The target was a DUF5666 domain-containing protein from a Pseudomonadota bacterium.

Target sequence: MFILKKHFIKIVLLSLCGMLIFTNTSFAEENDSFELNATIMKIDLGNKMMVVAEKDIHLLIKNVKGKMHWQTIFRDAKGNTISPNTLKLRDRVLVQIEEESSGKLIALEVQKVK

Starting minibinder sequence: SEEDFEFDAEFAQRLARNPKNRPVYERFKERNRREYGPPAAILLDLVASGYISRPEGFFFFFFFFFFFLN

Modelled complex:
């Protein structure tokens, strides 16, 4: 029915606009972000931490259906994604860090550097 | 699964809210696109921008659009 199609399109359009009215609120709080380029002084994947430039840095991990999956991105010098198990003491790394309001340092990405 | 995407969405929002992390966000989005397909990258952008807070609303929209335009 042509008339039903016109009303239905109208209803769909209104529903779409209504979904867009779930308007995002602006988030004013931004945590600081910076880079560290230094050698790994300690790495403890079991405790989800590493020490770079004498700073304790927390690594992010998630549990997905019984499998642990690292959220922090680990890359080799060529840019390929790698497992953090390949990182060794004294490896030089570039770490993208977010500092939480508590002062806790979070590693977002760890990239090996030659 | 919805729990996997919800956790990745939180990480995406964390990355996106600071422009200094933009390169990391783009690499994370590309990983999700490869792992879950092209729609996952679009959903991450929508969640990171704050347009949707949950993927269920986005799926309802596409289900509605697909079902009633056919």
């Amino acid at each position: 029915m042509f008339i039903l199609k016109k009303h239905f399109i109208k209803i769909v359009l209104l529903s779409l606009c209504g979904m867009l009215i779930f308007t995002n609120t602006s988030f004013a709080e931004e945590n600081d972000s910076f880079e560290l380029n230094a050698t790994i002084m300690k790495i403890d994947l079991g405790n989800k931490m590493m020490v770079v430039a004498e700073k304790d840095i927390h690594l992010l991990i998630k549990n997905v259906k019984g499998k642990m999956h690292w959220q922090t991105i680990f890359r080799d010098a060529k840019g390929n994604t790698i497992s953090p198990n390949t990182l060794k003491l004294r490896d030089r790394v570039l770490v993208q860090i977010e500092e939480e309001s508590s002062g806790k340092l979070i590693a977002l990405e760890v990239q090996k550097v030659k | 699964s919805e729990e996997d995407f919800e956790f990745d969405a939180e990480f995406a929002q964390r990355l996106a809210r600071n422009p200094k992390n933009r390169p990391v966000y783009e690499r994370f989005k590309e990983r999700n696109r490869r792992e879950y397909g092209p729609p996952a990258a679009i959903l991450l952008d929508l969640v990171a921008s704050g347009y949707i807070s949950r993927p269920e609303g986005f799926f309802f929209f596409f289900f509605f659009f697909f079902f009633f335009l056919n």

Every structure and outcome here was predicted by computer, and none was confirmed by experiment.

## Design 1: Arg27→Tyr

We begin in the binder's second helix, where Arg27→Tyr was predicted to strengthen binding greatly. The arginine had formed a salt bridge with the target's Glu109, but it also lay against the target's Arg75, one positive charge beside another. Tyrosine gave up the bridge, rested on the target's Ile73 and Arg75, and hydrogen-bonded to Thr81 and to the backbone of Gly79 and Thr81. A neutral ring with a polar tip probably suited this spot by relieving the repulsion while adding hydrogen bonds.

The binder also moved, gaining contacts that included a salt bridge from its Asp4 to the target's Lys62. This design became the reference, meaning the best so far, on which further swaps were made and against which they were judged.

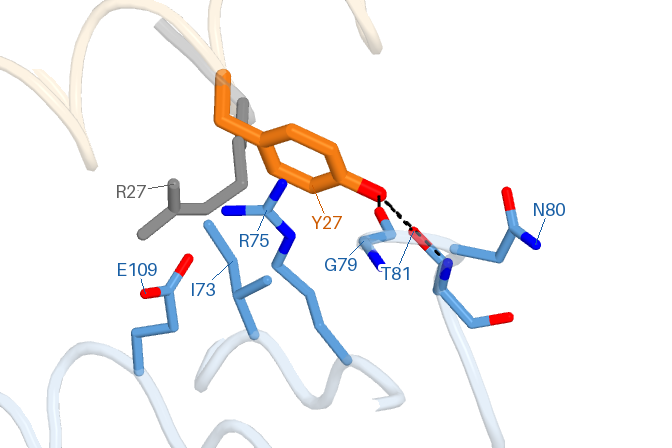
Arg27→Tyr, with the old side chain in gray, the new one in orange, and target residues including Ile73, Arg75, Thr81 and Glu109 in blue. These views use one predicted model apiece and draw its polar contacts as dashes; the text goes by what most predictions agree on, which may be fewer bonds.

## Design 2: Arg14→Ala

With Arg14→Ala, in the binder's first helix, predicted binding was sharply reduced. Consider the two jobs this arginine had done: its charged end paired with the target's Glu98 and Glu100, and it also lay against the target's Leu60 and Leu108. Alanine is too short and too neutral to take over, which may be why the binder could no longer be placed reliably. Arg14 stayed.

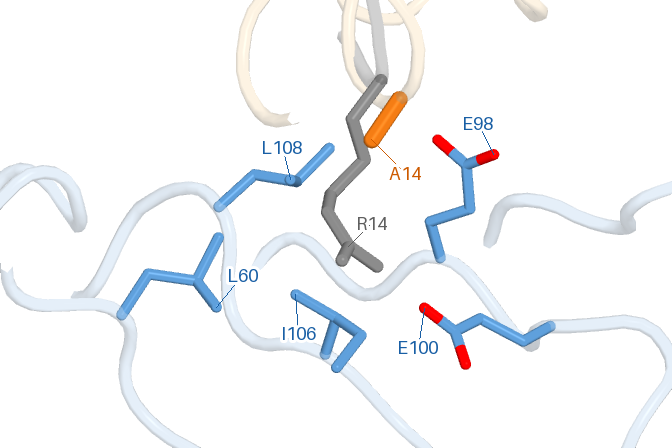
Arg14→Ala beside the target's Leu60, Glu98, Glu100 and Leu108.

## Design 3: Asn18→Glu

Asn18→Glu, in the loop after the binder's first helix, was predicted to be very harmful. The asparagine had hydrogen-bonded to the backbone of the target's Asn31 and sat against Ser33. No dependable complex emerged with glutamate. It is longer and cannot donate a hydrogen bond as an amide does, and its charge may have been unwelcome near the target's Asp32. The swap was dropped.

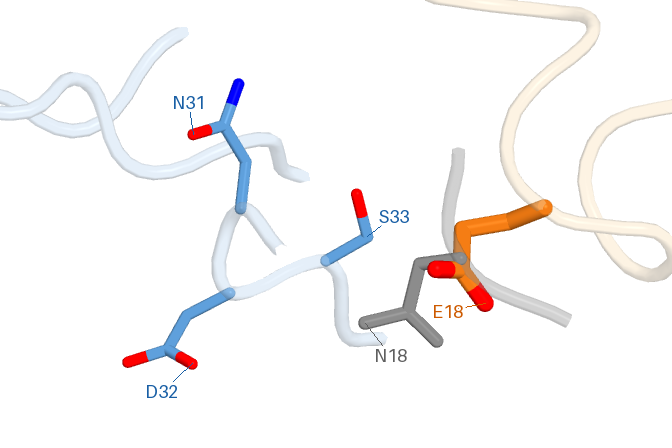
Asn18→Glu with the target's Asn31, Asp32 and Ser33.

## Design 4: Asn18→Lys

What about the opposite charge? Asn18→Lys was also expected to reduce affinity substantially, and the binder's position was again uncertain. Since both charges fared badly, repulsion alone was an unlikely explanation. More plausibly, the small neutral amide fitted the backbone of the target's Asn31 in a way that neither longer side chain could. The reference kept Asn18.

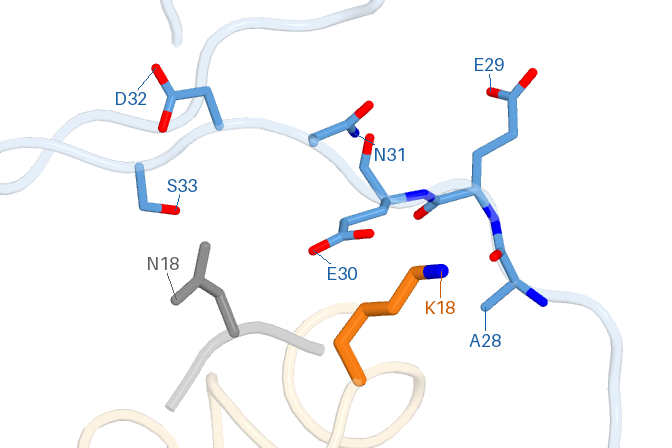
Asn18→Lys, laid onto the reference pose, with target residues Ala28 through Ser33.

## Design 5: Phe11→His

Back in the binder's first helix, Phe11→His was predicted to weaken binding severely. Phenylalanine had nestled among the target's Leu60, Gln71, Ile73 and Leu108, a mostly hydrophobic patch. Histidine kept a ring, but a smaller and more polar one, presumably a poor match for that surface. The model found no convincing arrangement, and Phe11 remained.

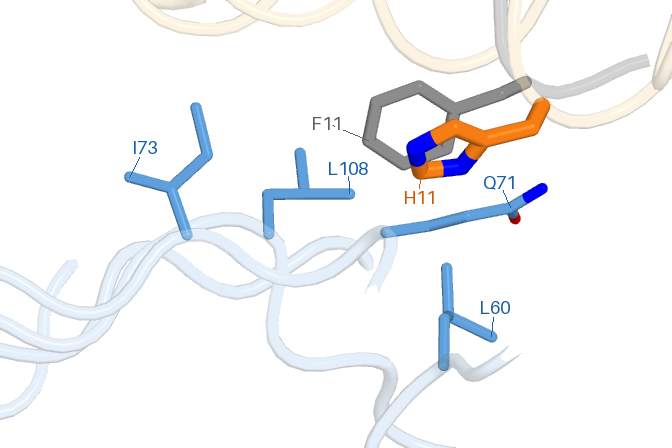
Phe11→His among the target's Leu60, Gln71, Ile73 and Leu108.

## Design 6: Leu44→Ala/Glu56→Gln

The design with Leu44→Ala/Glu56→Gln, in the binder's third and fourth helices, was predicted to bind far worse. Neither original residue had touched the target consistently, and the variant could not be positioned with confidence, so the contacts did not explain the result. Losing the leucine might have loosened the binder's own core, but that swap was never tried alone. The pair was discarded.

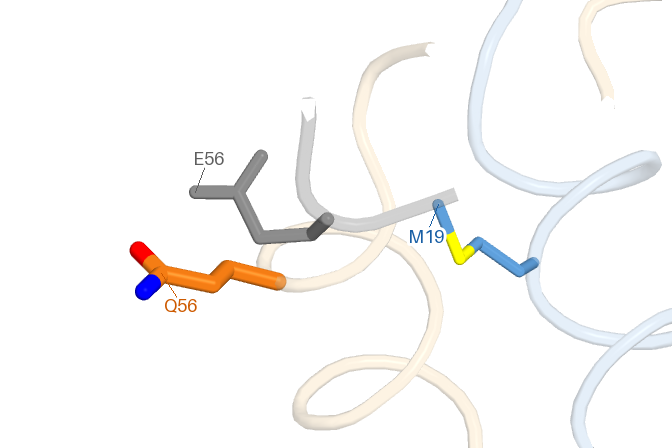
Glu56→Gln, laid onto the reference pose, with the target's Met19.

## Design 7: Leu15→Tyr/Tyr51→Leu/Asn70→Trp

Leu15→Tyr/Tyr51→Leu/Asn70→Trp greatly reduced predicted binding. In the binder's first helix, Leu15 had leaned on the target's Leu108. Its loop residue Tyr51 had only grazed the target's Ile21 and Thr23, and its terminal Asn70 had no lasting contact. A bulkier tyrosine may have crowded the leucine pair, but with three swaps and no trustworthy structure, the cause stayed open. None was kept.

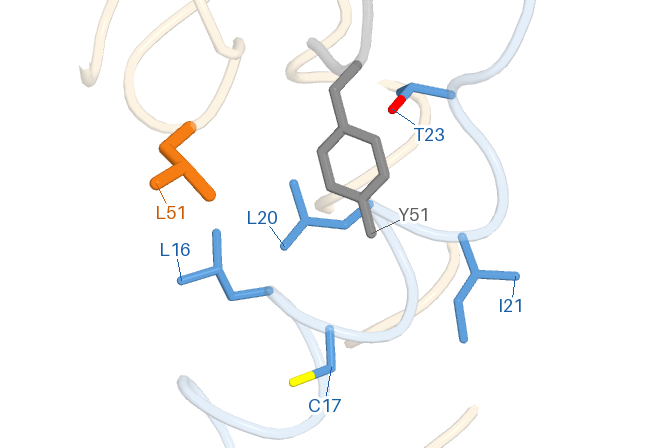
Tyr51→Leu, laid onto the reference pose, with target residues including Leu20, Ile21 and Thr23.

## Design 8: Arg17→Leu/Asn18→Thr/Phe64→Ile

Next came Arg17→Leu/Asn18→Thr/Phe64→Ile, which was predicted to be strongly harmful. The binder's Arg17, ending the first helix, had touched the target's Ala28, and its Phe64, in the fourth, had touched the target's Leu13. As with the earlier replacements of Asn18, no reliable binding mode appeared. Losing that residue's hydrogen bond was a reasonable suspect, though the other swaps could have contributed. The reference stood.

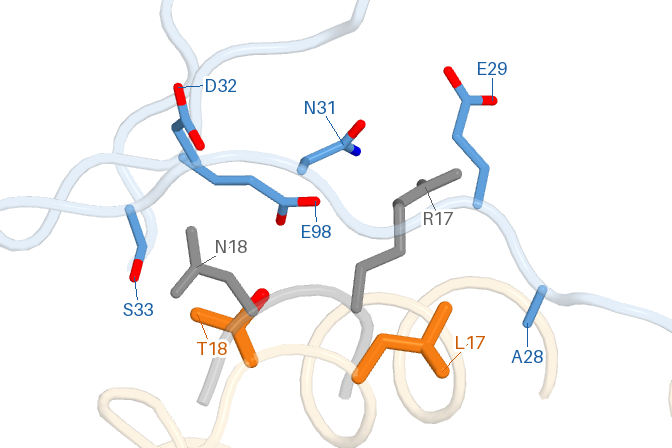
Arg17→Leu/Asn18→Thr with target residues including Ala28, Asn31, Ser33 and Glu98.

## Design 9: Leu46→Val/Tyr51→Phe/Phe64→Tyr

Leu46→Val/Tyr51→Phe/Phe64→Tyr was expected to reduce affinity. Position 46, in the binder's third helix, had no stable contact before or after. The new Phe51 settled against the target's Ile21 and Phe22, while Tyr64 lost the contact with the target's Leu13.

The binder also shifted, so that its Glu3 and Asp4 let go of the target's Lys62, Val64 and Lys65, although its Phe7 picked up the target's Gln71. The added packing apparently did not repay the losses, and the design was set aside.

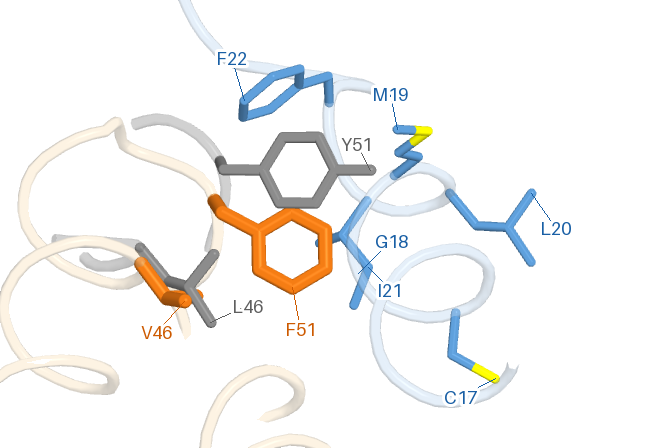
Leu46→Val/Tyr51→Phe, with the old binder laid onto the new pose, near target residues Cys17 through Phe22.

## Design 10: Arg54→Pro/Glu56→Gln

With Arg54→Pro/Glu56→Gln, early in the binder's fourth helix, predicted binding was improved. Here the contacts offered no explanation. Neither position engaged the target steadily, and as the binder moved it actually lost interactions, including the bridge from its Asp4 to the target's Lys62. Proline often suits the start of a helix, so an effect on the binder's shape was possible, but neither swap could claim the gain alone. Both entered the reference.

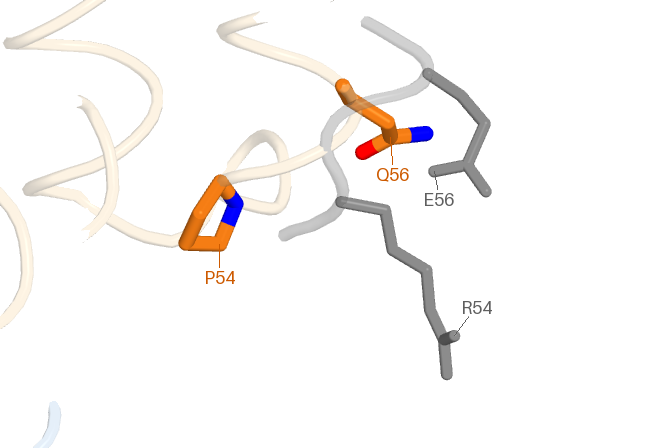
Arg54→Pro/Glu56→Gln, with the old binder laid onto the new pose and no target residue near enough to draw.

## Design 11: Phe7→Gln/Gln13→Arg/Tyr27→Arg

Phe7→Gln/Gln13→Arg/Tyr27→Arg was predicted to weaken binding. In the binder's first helix, Gln7 did more than the phenylalanine had, touching the target's Lys62 and Asn63 and hydrogen-bonding to the Asn63 backbone. Position 13 stayed out of steady contact. But notice position 27: arginine regained the target's Glu109, lost the hydrogen bonds to Gly79 and Thr81, and again faced the like charge of Arg75. Given the first design, that reversal was the likeliest cause. The swaps were not retained.

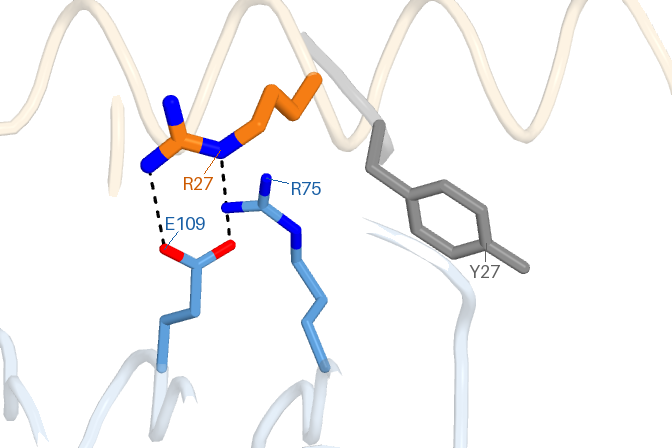
Tyr27→Arg, with the old binder laid onto the new pose, beside the target's Arg75 and Glu109.

## Design 12: Tyr27→Phe/Phe28→Tyr/Gly50→Ser

The design carrying Tyr27→Phe/Phe28→Tyr/Gly50→Ser was predicted to bind much worse. The binder's Tyr27, which had hydrogen-bonded to the target's Gly79 and Thr81, lost its hydroxyl. Its neighbor Phe28, which had rested on the target's hydrophobic Ile73, gained one. Its loop residue Gly50, which had merely brushed the target's Asn24, became less flexible. Any of these could have hurt, and the modelled complex was too uncertain to tell which. All were dropped.

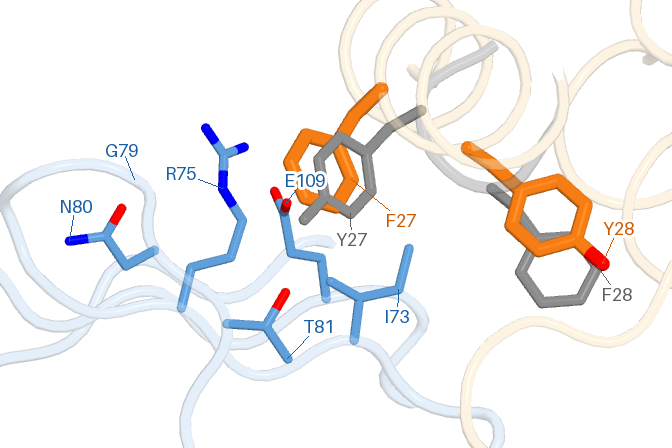
Tyr27→Phe/Phe28→Tyr with target residues including Ile73, Arg75, Gly79 and Thr81.

## Design 13: Asp4→Glu/Phe7→Tyr/Gly57→Ala

Asp4→Glu/Phe7→Tyr/Gly57→Ala was expected to enhance affinity. In the reference, the binder's Asp4 had engaged the target's Lys67 and His69. Glutamate instead lay along the target's Lys62 and Val64 and formed a salt bridge with Lys62. Where the binder's Phe7 had hardly reached that lysine, tyrosine covered target residues 62 to 64 and made hydrogen bonds with the Asn63 backbone and, through its own backbone, with Gln71.

Position 57, in the fourth helix, made no regular contact, and the binder's Asn18 lost a hydrogen bond to the target's Ser33. A firmer hold at the start of the first helix seemed the best explanation, and all three swaps went into the reference.

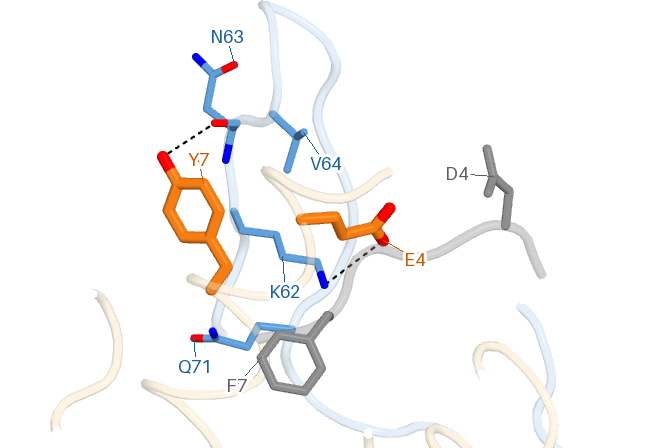
Asp4→Glu/Phe7→Tyr, with the old binder laid onto the new pose, beside the target's Lys62, Asn63, Val64 and Gln71.

## Design 14: Glu6→Ala/Tyr51→Glu/Pro55→Gln

Glu6→Ala/Tyr51→Glu/Pro55→Gln was predicted to be helpful. The swapped residues themselves explained little: binder positions 6 and 55 had no persistent contact, and Glu51 only skimmed the target's Thr23. The binder did resettle, bringing its Phe11 and Arg14 onto the target's Leu60 and its Asp8 into a hydrogen bond with the target's Gln71, while its Lys20 lost a salt bridge to the target's Asp32. The benefit may therefore have been indirect. This design became the reference.

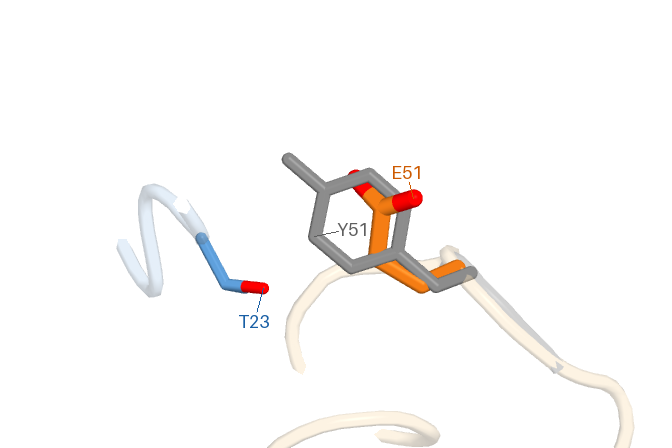
Tyr51→Glu, with the old binder laid onto the new pose, near the target's Thr23.

## Design 15: Ala16→Leu/Lys20→Phe/Phe68→Ala

After Ala16→Leu/Lys20→Phe/Phe68→Ala, predicted binding was markedly reduced. In the binder's second helix, Phe20 spread over the target's Ser33, Phe34, Glu35 and Gln96, but lacked the lysine's hydrogen bond to the Ser33 backbone. Leu16, in the first helix, lost alanine's contact with the target's Phe27, and Ala68, in the fourth, no longer reached the target's Ile9 and Leu13. The binder's Arg14 also slipped off the target's Leu60. Broader packing at one position apparently could not offset these losses, and none of the swaps was kept.

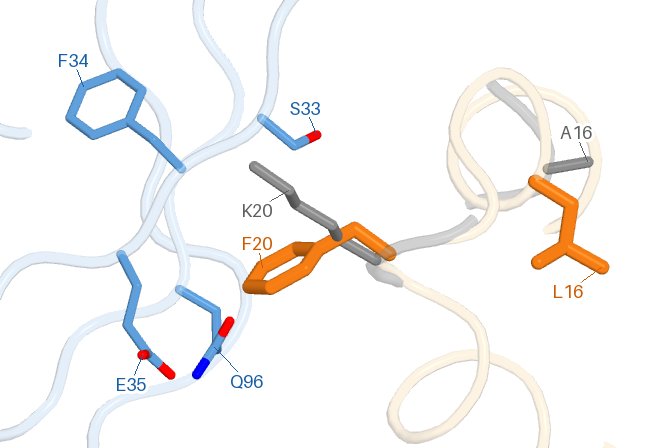
Ala16→Leu/Lys20→Phe, with the old binder laid onto the new pose, and the target's Ser33, Phe34, Glu35 and Gln96.

## Design 16: Glu4→Asp/Asp45→Glu

Glu4→Asp/Asp45→Glu preserved both charges and was predicted to weaken binding. The binder's shorter Asp4 still touched the target's Val64 but lost the bridge to Lys62. In the third helix, Glu45 lost aspartate's contacts with the target's Leu20 and Thr25. Among other rearrangements, the binder's Arg14 came off the target's Leu60 and Leu108. Side-chain length seemed to matter, though either position could have been responsible. The reference held.

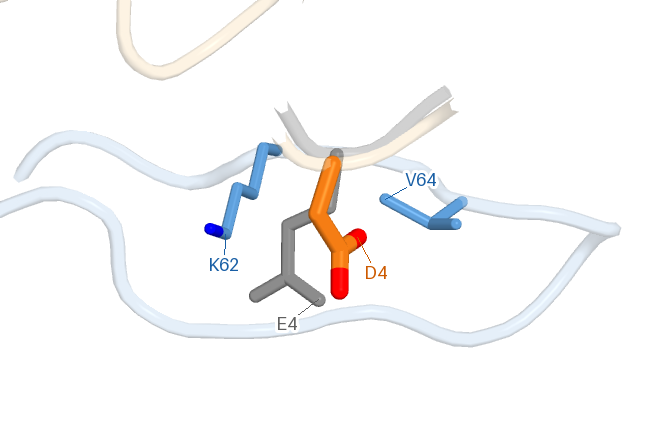
Glu4→Asp, with the old binder laid onto the new pose, beside the target's Lys62 and Val64.

## Design 17: Glu3→Trp/Glu4→Asp

Glu3→Trp/Glu4→Asp was expected to reduce affinity by a wide margin. The binder's Asp4 again kept the target's Val64 and lost Lys62. Aspartate had reached that lysine in some earlier poses, so glutamate perhaps just reached it more easily. The binder's Glu3 had lightly touched the target's Val64 and Lys65, whereas tryptophan found no stable partner, and the pose changed. These modest differences did not fully account for so large a drop. Neither swap was carried forward.

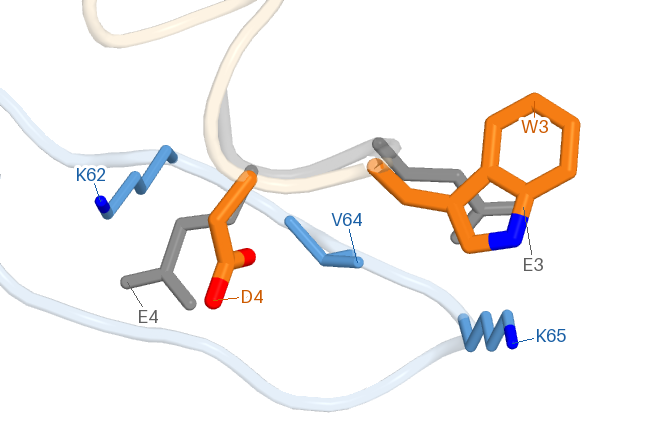
Glu3→Trp/Glu4→Asp, with the old binder laid onto the new pose, near the target's Lys62, Val64 and Lys65.

## Design 18: Tyr7→Ala

With Tyr7→Ala alone, the binder was predicted to bind worse. Alanine still touched the target's Lys62, but the packing against Asn63 and the hydrogen bond to its backbone were gone, and the binder shifted. This suggested that tyrosine's reach and polar tip were useful, although it did not show how much tyrosine had added over the original phenylalanine. Tyr7 stayed.

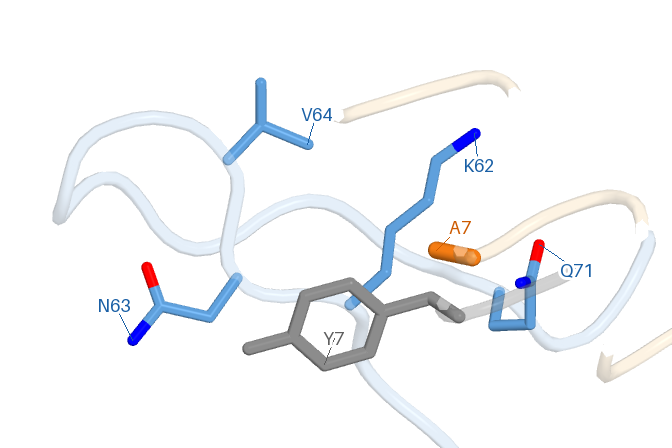
Tyr7→Ala with the target's Lys62, Asn63, Val64 and Gln71.

## The best design and its lessons

So the best overall was design 14, predicted to bind far better than the start and modelled with a confident interface. It carried Asp4→Glu/Glu6→Ala/Phe7→Tyr/Arg27→Tyr/Tyr51→Glu/Arg54→Pro/Pro55→Gln/Glu56→Gln/Gly57→Ala.

Final sequence: SEEEFAYDAEFAQRLARNPKNRPVYEYFKERNRREYGPPAAILLDLVASGEISPQQAFFFFFFFFFFFLN

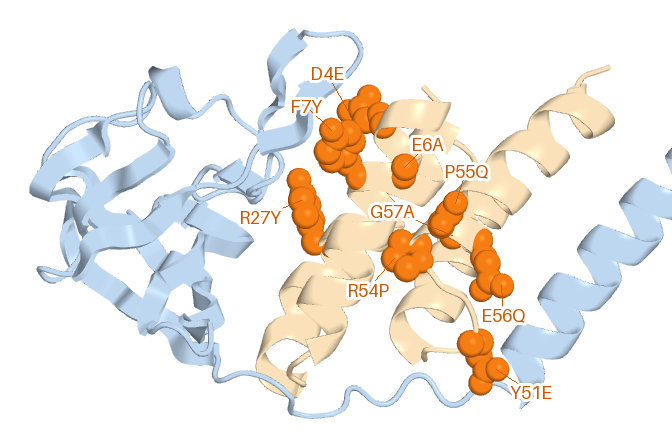
The whole final complex, with the target in pale blue, the binder in pale orange, and side chains that differ from the start as orange spheres.

What, then, did this target want? The clearest evidence lay in the binder's first two helices and the loop between them. The predictions favored a hydrophobic ring at position 11 for the target's Leu60, Ile73 and Leu108, a long positive side chain at 14 for its Glu98 and Glu100, and a small neutral amide at 18 for its Asn31 backbone. They favored tyrosine at 27, packing beside the target's Arg75 and hydrogen-bonding to Gly79 and Thr81, and tyrosine over alanine at 7, reaching the target's Asn63.

With less certainty, because those swaps came in groups, they favored glutamate at binder position 4 for the target's Lys62, and keeping Phe64 and Phe68 against the target's helix around Ile9 and Leu13.

On the binder, the predictions argued against a positive charge at 27, either charge at 18, a polar ring at 11, and cutting 7 or 14 back to alanine. They also urged care away from the interface, where swaps without steady target contacts moved predicted binding in both directions.